Notebook: a nanobody against an Rrf2 family transcriptional regulator

The target is a bacterial transcriptional regulator of the Rrf2 family, a group of DNA-binding proteins that control gene expression. The sequence used here may be a single domain of it.

Target sequence: MKLAAQVRYGIRILLDLSMHQSRGMVQMGDIASRQNISLKYLEQLIKPIKNAGFVTSKRGPKGGHSLAKSPNKITLAQIIRAFEKKNTPVNILEDTSNYTEHQDSLIWEAWNEAIEAFYNKLEKITLADLSMETTKRIWKNSDLLVFM

The binder is a nanobody, a single antibody domain that contacts its target mainly through three loops, CDR1, CDR2 and CDR3.

Starting nanobody sequence: QVQLVESGGGLVQAGGSLRLSCAASGRLGDILTDGWFRQAPGKEREFVAAIIISTDMLYYADSVKGRFTISRDNAKNTVYLQMNSLKPEDTAVYYCAALEYGKKVRLPGGYTIYWGQGTQVTVSS

Predicted structure:
């Protein structure tokens, strides 16, 4: 099982905004530079994030992006769903042409329970939790540099 | 280019309160986060509290949750640590810190950290 690249970078974009928006809207070029991604790829990623309501945008030379919600209100489960139109960890639209009630029903129940557990876990992890851990790691690395 | 000056440390009885201040001056460009750390004799420096300026999110070490409160006066560029219900194990030198994003790389990701000189807090039993 593999975390999709779009989801991983989408989370990094949201984290970047959560840390850098104190002085107003954050420009795409600054995000791209800090995250080491192309502007073209960033433009692709911002659309589903914006459509999901996580980001507010403003056009023009003073424009940019900022969070539309508190980081406490944005969960990993929500971010994954923003990038997955029909791409879930499970294929629940499976063909039922050869369905057997006692075997296929048990298979689907077990599969659905695993998928529910996956999303239930990620629904409890917020952008704020990740922002806190990111901040702690930056501070920890600075301790090492200060003592050199 | 940022200078941090702590104040408010001192000697206090267990159960008492102190309020630390950390005034920032100089070029206050892209400061992202203010924080408090402490170092007790013979121990490593440990995280106490932080505030992310852009979102006002507050973070505390488990050992101080419910007793300590970090706050910031944005107009004065001053961060505070209100310390209530003090215990002898809170005895330490307390340092304020500020995290800045800079174009020159000092840390992975281009961050720079400024430290204050520290202020002594002593809690007697």
């Amino acid at each position: 099982m593999k975390l999709a690249a779009q989801v991983r970078y989408g989370i990094r974009i949201l984290l970047d905004l959560s840390m850098h928006q104190s002085r107003g809207m954050v420009q795409m070029g600054d995000i791209a530079s800090r995250q080491n991604i192309s502007l073209k790829y960033l433009e692709q990623l911002i659309k589903p994030i914006k459509n999901a309501g996580f980001v507010t945008s403003k056009r023009g030379p003073k424009g940019g992006h900022s969070l539309a919600k508190s980081p406490n209100k944005i969960t990993l489960a929500q971010i994954i769903r923003a990038f997955e139109k029909k791409n879930t960890p499970v294929n629940i639209l499976e063909d039922t042409s050869n369905y057997t009630e006692h075997q296929d029903s048990l298979i689907w129940e077990a599969w659905n329970e695993a998928i529910e557990a996956f999303y239930n876990k990620l629904e409890k992890i917020t952008l704020a939790d990740l922002s806190m851990e990111t901040t702690k790691r930056i501070w920890k690395n600075s301790d090492l540099l200060v003592f050199m | 280019q940022v200078q941090l000056v702590e104040s408010g440390g001192g000697l206090v009885q267990a159960g008492g309160s102190l309020r630390l201040s950390c005034a920032a001056s100089g070029r206050l460009g892209d400061i992202l986060t203010d924080g408090w750390f402490r170092q007790a004799p013979g121990k490593e420096r440990e995280f106490v509290a932080a505030i992310i300026i852009s979102t006002d999110m507050l973070y505390y070490a488990d050992s101080v949750k419910g007793r300590f409160t970090i706050s910031r006066d944005n107009a004065k560029n001053t961060v505070y640590l209100q310390m209530n219900s003090l215990k002898p194990e809170d005895t330490a030198v307390y340092y304020c810190a500020a995290l800045e994003y800079g174009k020159k790389v000092r840390l992975p990701g281009g961050y720079t950290i400024y430290w204050g000189q520290g202020t002594q807090v002593t809690v007697s039993s």

Residues are numbered sequentially along each chain as shown. The structures and the effects on binding described here are all computed; none has been measured in an experiment.

The site on the target is mostly helical. One side is formed by target residues Ser18 to Arg23, with Asp30 and Arg34 nearby. Target Pro71 and Asn72 form another edge, and a long stretch from Thr126 to Phe147 supplies the rest, including Ala128, Asp129, Met132, Thr135, Ile138 and Trp139. In the starting model, CDR1 and CDR2 reach the first two regions, while CDR3 lies largely along Ile138 and Trp139. Binder Asp30 forms a salt bridge with target Arg23, and binder Tyr101 rests against target His20 and Arg34.

The first design carries Pro108Phe in CDR3. Pro108 has no lasting contact with the target in the template, which at this point is the starting nanobody. One would expect the Pro108Phe variant, compared with the template, to bind the target more weakly. The model finds no trustworthy placement for the variant, so there are no new contacts to read. Phenylalanine is bulkier and lacks proline's rigid ring, which may disturb the loop, but the contacts do not show this. The template is unchanged.

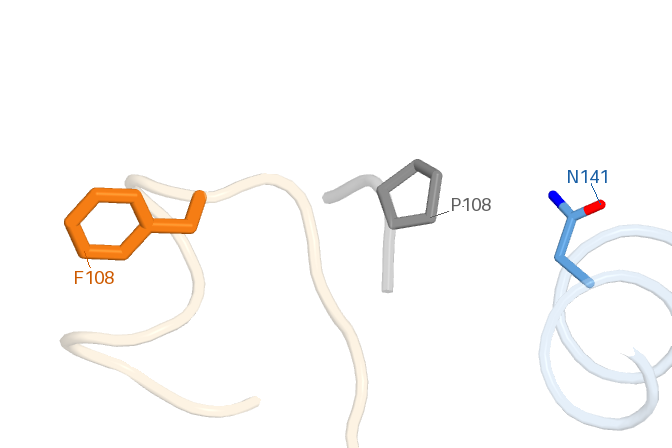
Close-up of Pro108Phe laid onto the earlier design's pose, with the old side chain in gray, the new one in orange and target residue Asn141 in blue. Only one of the repeated predictions is pictured each time, with dashes for its possible hydrogen bonds; the discussion ignores those that don't recur across predictions.

The next design tests Ile53Glu in CDR2, where Ile53 only grazes target Ser22. Ile53Glu is predicted to impair binding to the target. Again the binding pose is too uncertain to interpret. The mutation replaces an apolar side chain with a charged one, yet the old contact is so slight that it does not explain the loss. The template stays as it was.

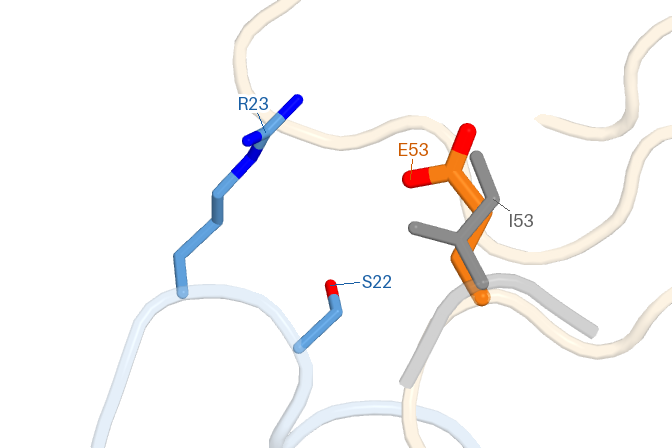
Close-up of Ile53Glu with target residues Ser22 and Arg23.

Gly35Ser follows, at a CDR1 position that lightly touches target Trp139. In the prediction, Gly35Ser seems to leave affinity intact. Ser35 keeps the same light touch. Elsewhere, binder Phe47 gains contacts with target Met132 and Trp139, and binder Met57 reaches target Asn72, while the Asp30 salt bridge to target Arg23 and the contacts of Ala97 and Leu99 with Trp139 disappear. These gains and losses may roughly cancel. The mutation is not carried forward.

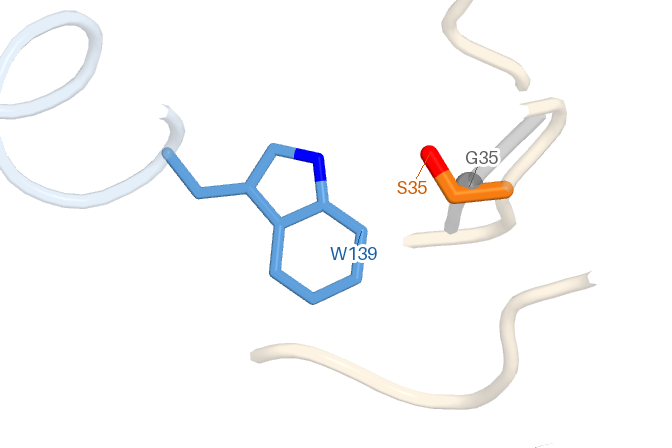
Close-up of Gly35Ser with target residue Trp139.

Ile31Val shortens a CDR1 side chain that has no lasting target contact. One would expect the Ile31Val variant, compared with the template, to bind the target just as tightly. Val31 now brushes target Ser22. Binder Phe47, Ala50 and Met57 gain contacts with target Trp139, Met132 and Asn72 respectively, and binder Ala97 loses Trp139. Both side chains are apolar and similar in size, which probably accounts for the small effect. The template remains the starting nanobody.

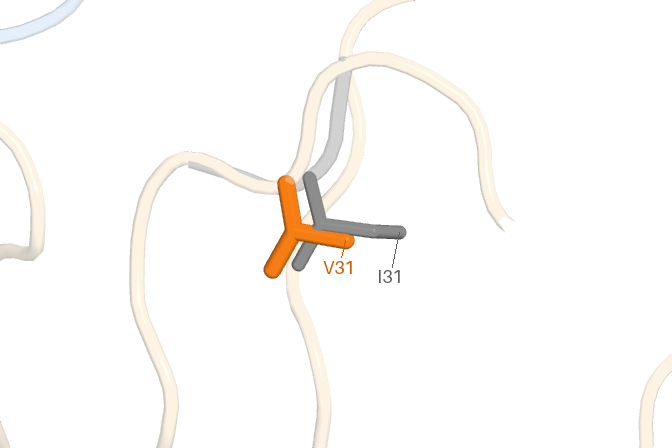
Close-up of Ile31Val, where no target residue lies close enough to be drawn.

Ala98Ile enlarges a CDR3 residue that lightly touches target Trp139. Ala98Ile appears, in the model, to have no effect on binding to the target. Ile98 makes no lasting contact, binder Leu99 loses its packing on Trp139, and binder Phe47 gains target Met132. The extra apolar bulk seems not to find a surface to cover. The template does not change.

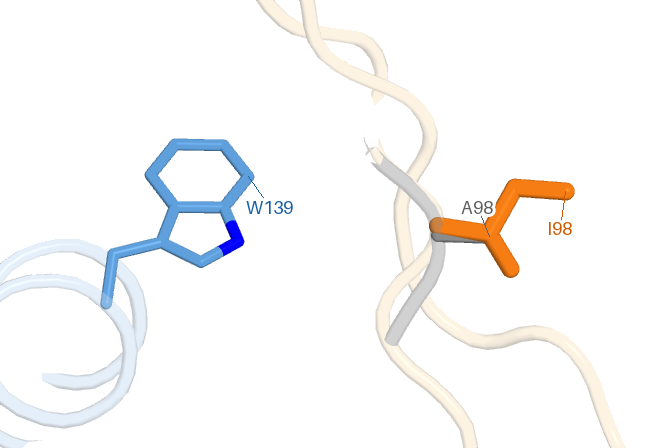
Close-up of Ala98Ile with target residue Trp139.

Gly35Ala returns to the CDR1 position beside target Trp139, adding a single methyl group to the glycine of the template. Gly35Ala is predicted to diminish affinity. No reliable pose emerges. Bulk alone is a poor explanation, because the slightly larger serine is tolerated at this position; the contacts leave the difference unexplained. The template is kept.

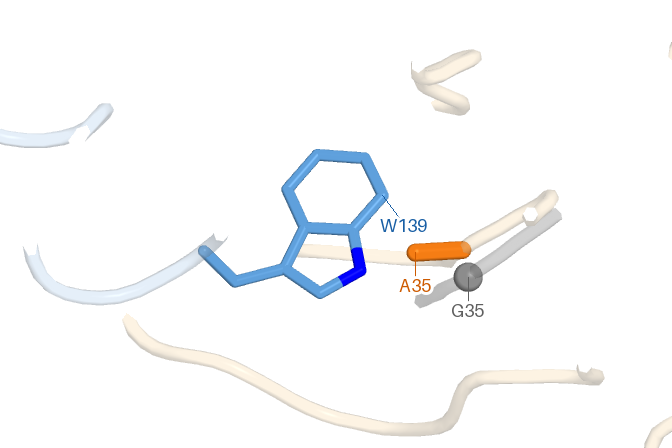
Close-up of Gly35Ala with target residue Trp139.

Arg106Trp exchanges a charged CDR3 residue for a large aromatic one. Arg106 has no lasting target contact. One would expect the Arg106Trp variant, compared with the template, to bind the target more weakly. The variant cannot be placed with confidence, and since the original arginine touches nothing steadily, the contacts do not explain why. The template stands.

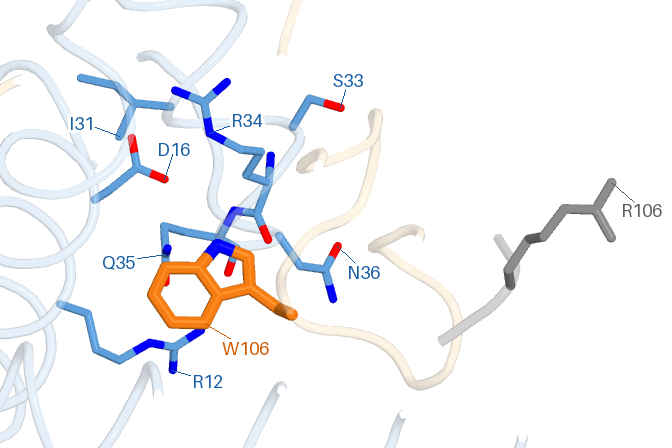
Close-up of Arg106Trp laid onto the earlier design's pose, with target residues including Arg12, Asp16, Arg34 and Asn36.

Gly29Ser alters a CDR1 glycine whose backbone hydrogen-bonds to target Arg23. Gly29Ser is predicted to impair binding to the target. The modelled pose loses its reliability. Glycine is the most flexible residue, so adding a side chain may restrict the backbone that makes this contact. The glycine stays in the template.

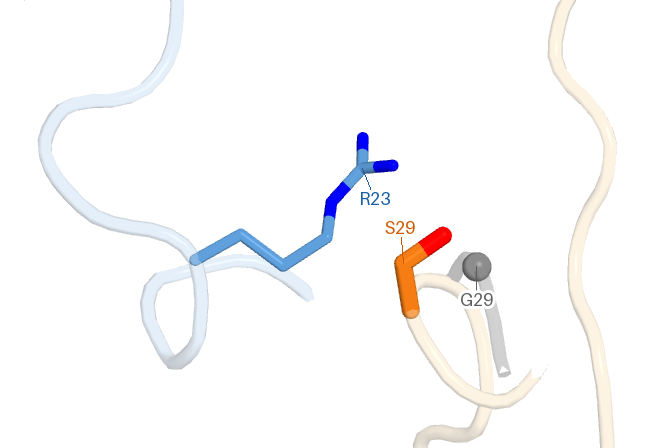
Close-up of Gly29Ser with target residue Arg23.

Ser54Tyr changes a well-engaged CDR2 residue. The side chain of Ser54 hydrogen-bonds to the backbone of target Ser18, and the residue also packs against target Gln21 and Ser22. In the prediction, Ser54Tyr seems to diminish affinity. Its placement is not dependable enough to list new contacts. Tyrosine is much larger than serine and may not fit where the small residue sits. The template is retained.

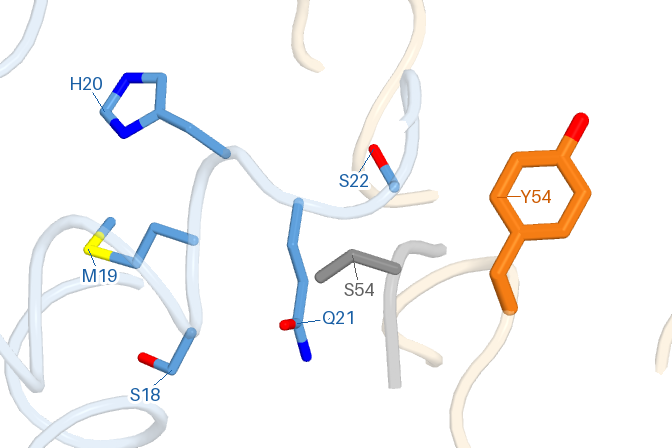
Close-up of Ser54Tyr with target residues Ser18, Met19, His20, Gln21 and Ser22.

Asp34Val replaces an acidic CDR1 residue that lightly touches target Trp139. One would expect the Asp34Val variant, compared with the template, to bind the target more tightly. Val34 touches Trp139 just as lightly, and the salt bridge between binder Asp30 and target Arg23 is lost, so the contact list does not account for the gain. An apolar side chain may simply suit the neighborhood of an aromatic residue better than a charged one. Asp34Val enters the template.

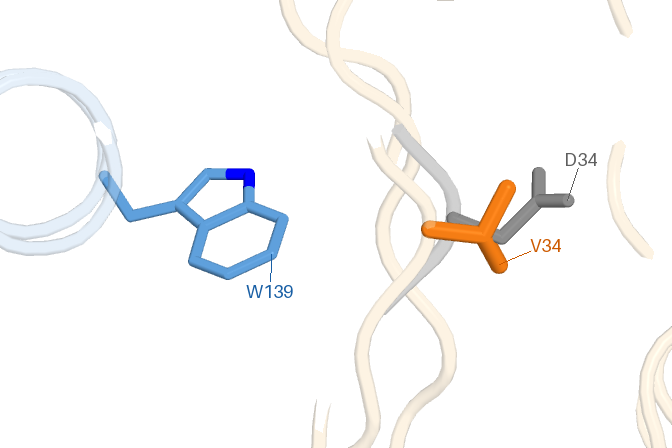
Close-up of Asp34Val with target residue Trp139.

On this new template, Thr33Glu changes the neighboring CDR1 residue, which packs against target Thr135 and Trp139. Thr33Glu is predicted to impair binding to the target. No confident arrangement is found. Glutamate brings a negative charge and more length to a place where a small, uncharged side chain already fits, which may be the difficulty. The template keeps Thr33 and Val34.

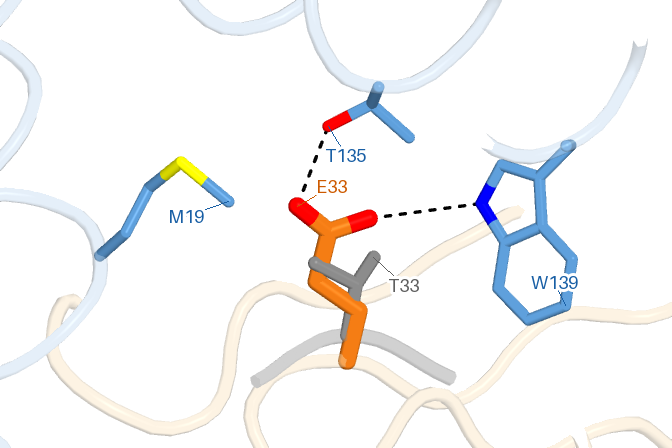
Close-up of Thr33Glu with target residues Met19, Thr135 and Trp139.

Gly109Arg puts a long, charged side chain into CDR3 at a position with no lasting target contact. In the prediction, Gly109Arg seems to leave affinity intact. Arg109 makes no lasting contact either, which fits the lack of effect. The template is unchanged.

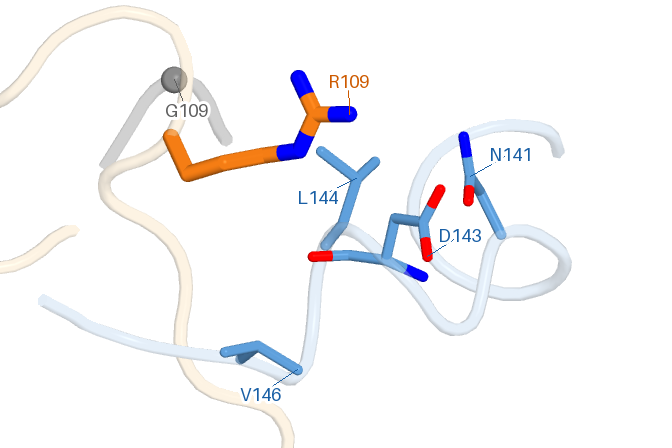
Close-up of Gly109Arg with target residues Asn141, Asp143, Leu144 and Val146.

Thr55Phe enlarges a CDR2 residue that packs against target Ser18 and Pro71. One would expect the Thr55Phe variant, compared with the template, to bind the target more tightly. Phe55 covers target Gln21, Leu67, Ser70 and Pro71, giving up Ser18. The broader aromatic surface probably buries more of this edge of the target than threonine can. Thr55Phe joins Asp34Val in the template.

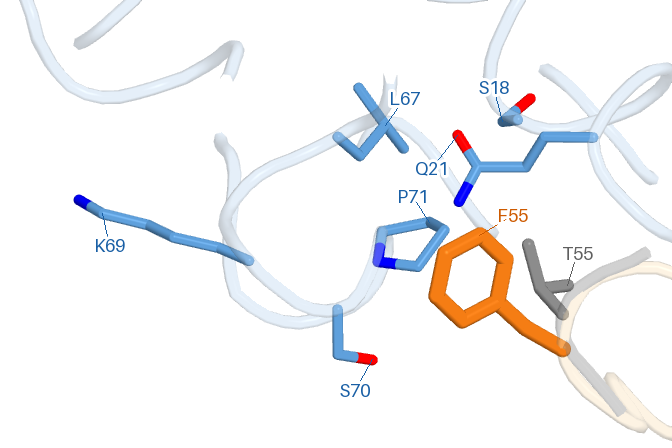
Close-up of Thr55Phe with target residues Ser18, Gln21, Leu67, Lys69, Ser70 and Pro71.

Thr33Glu is now tried with Phe55 present. Thr33 still packs against target Thr135 and Trp139. Thr33Glu appears, in the model, to have no effect on binding to the target. This time a pose is found: Glu33 keeps both packing contacts and adds hydrogen bonds to the same two residues. Binder Ile52 and Tyr59 also gain contacts there, while binder Phe47 and Ala50 lose Trp139. The new polar contacts may only offset the cost of burying a charge. The template keeps Thr33.

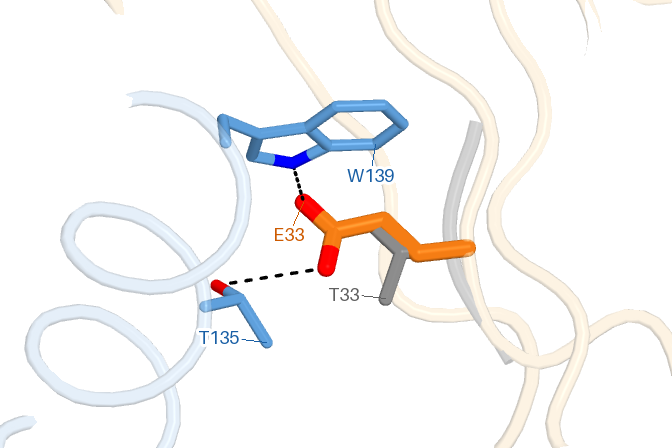
Close-up of Thr33Glu in the Phe55 background, with target residues Thr135 and Trp139.

Met57Arg changes a CDR2 residue that packs against target Pro71 and Ala128. In the prediction, Met57Arg seems to enhance affinity. Arg57 forms a salt bridge with target Asp129, hydrogen-bonds to target Asn72, and packs against Ala128 and Met132. Binder Phe55 also reaches target Ser18 and Ala128, and binder Ile52 reaches Thr135, although Phe47, Ala50 and Ile53 each lose a contact. The likely reason is the pairing of a positive side chain with the acidic Asp129. Met57Arg enters the template.

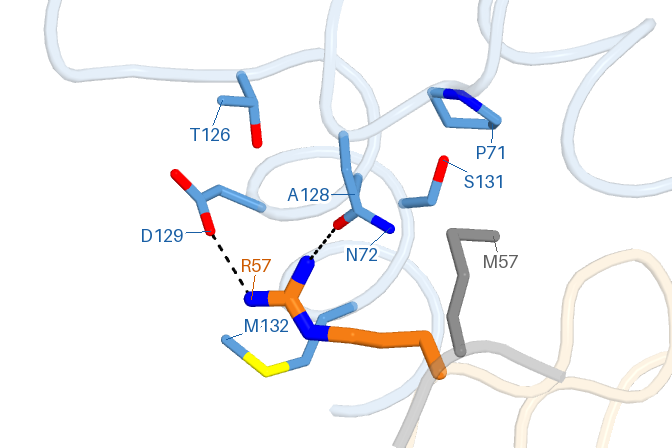
Close-up of Met57Arg with target residues including Pro71, Asn72, Ala128, Asp129 and Met132.

Tyr101Trp swaps one aromatic CDR3 residue for another, where Tyr101 packs against target His20 and Arg34. One would expect the Tyr101Trp variant, compared with the template, to bind the target just as tightly. Trp101 packs against the same two residues, so either aromatic ring seems to serve. The template keeps Tyr101.

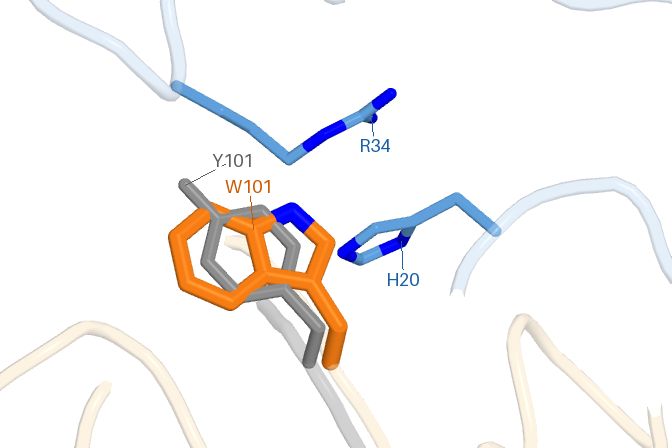
Close-up of Tyr101Trp with target residues His20 and Arg34.

Thr33Glu is tested once more, now alongside Arg57. Thr33 again packs against target Thr135 and Trp139. Thr33Glu is predicted to impair binding to the target. Glu33 packs on and hydrogen-bonds to both residues, and binder Leu99 gains Thr135, but binder Ile52 loses Thr135 and Tyr59 loses its hydrogen bond to Trp139. Those losses may outweigh the local gains. The template does not take the mutation.

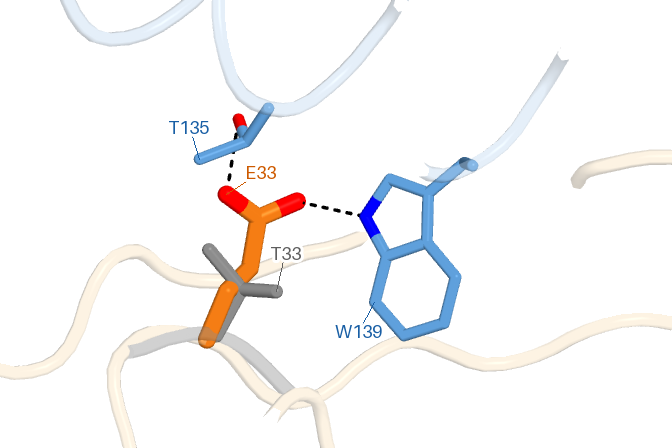
Close-up of Thr33Glu in the Arg57 background, with target residues Thr135 and Trp139.

The best design overall is therefore the starting nanobody with Asp34Val, Thr55Phe and Met57Arg. It is predicted to bind far better than the start, with moderate confidence in its modelled interface.

Final nanobody sequence: QVQLVESGGGLVQAGGSLRLSCAASGRLGDILTVGWFRQAPGKEREFVAAIIISFDRLYYADSVKGRFTISRDNAKNTVYLQMNSLKPEDTAVYYCAALEYGKKVRLPGGYTIYWGQGTQVTVSS

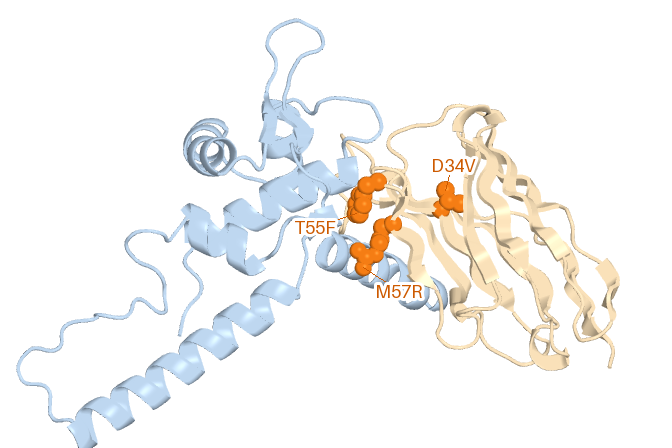
The whole final complex, with the target in pale blue, the binder in pale orange and the side chains that differ from the start shown as orange spheres.

For this target, the predictions favor a binder that combines a broad apolar and aromatic surface with a few well-placed polar groups. Around target Ile138 and Trp139, the final model relies on binder Phe37, Ala97, Leu99, Tyr111 and Ile113, though none of these was varied. Position 33 favors a small, uncharged threonine: glutamate is never predicted to help, even when it forms hydrogen bonds. Position 34 favors apolar valine over aspartate. In CDR2, position 55 favors a large aromatic side chain against target Pro71, and position 57 favors a positive one near target Asp129. Position 54 favors a small serine that can hydrogen-bond to target Ser18, and position 101 accepts either tyrosine or tryptophan. The predictions advise against tyrosine at 54, glutamate at 53 and a side chain at Gly29. They also disfavor phenylalanine at 108 and tryptophan at 106, for reasons the contacts leave open. At position 35, serine is tolerated but alanine is not, so that lesson remains uncertain.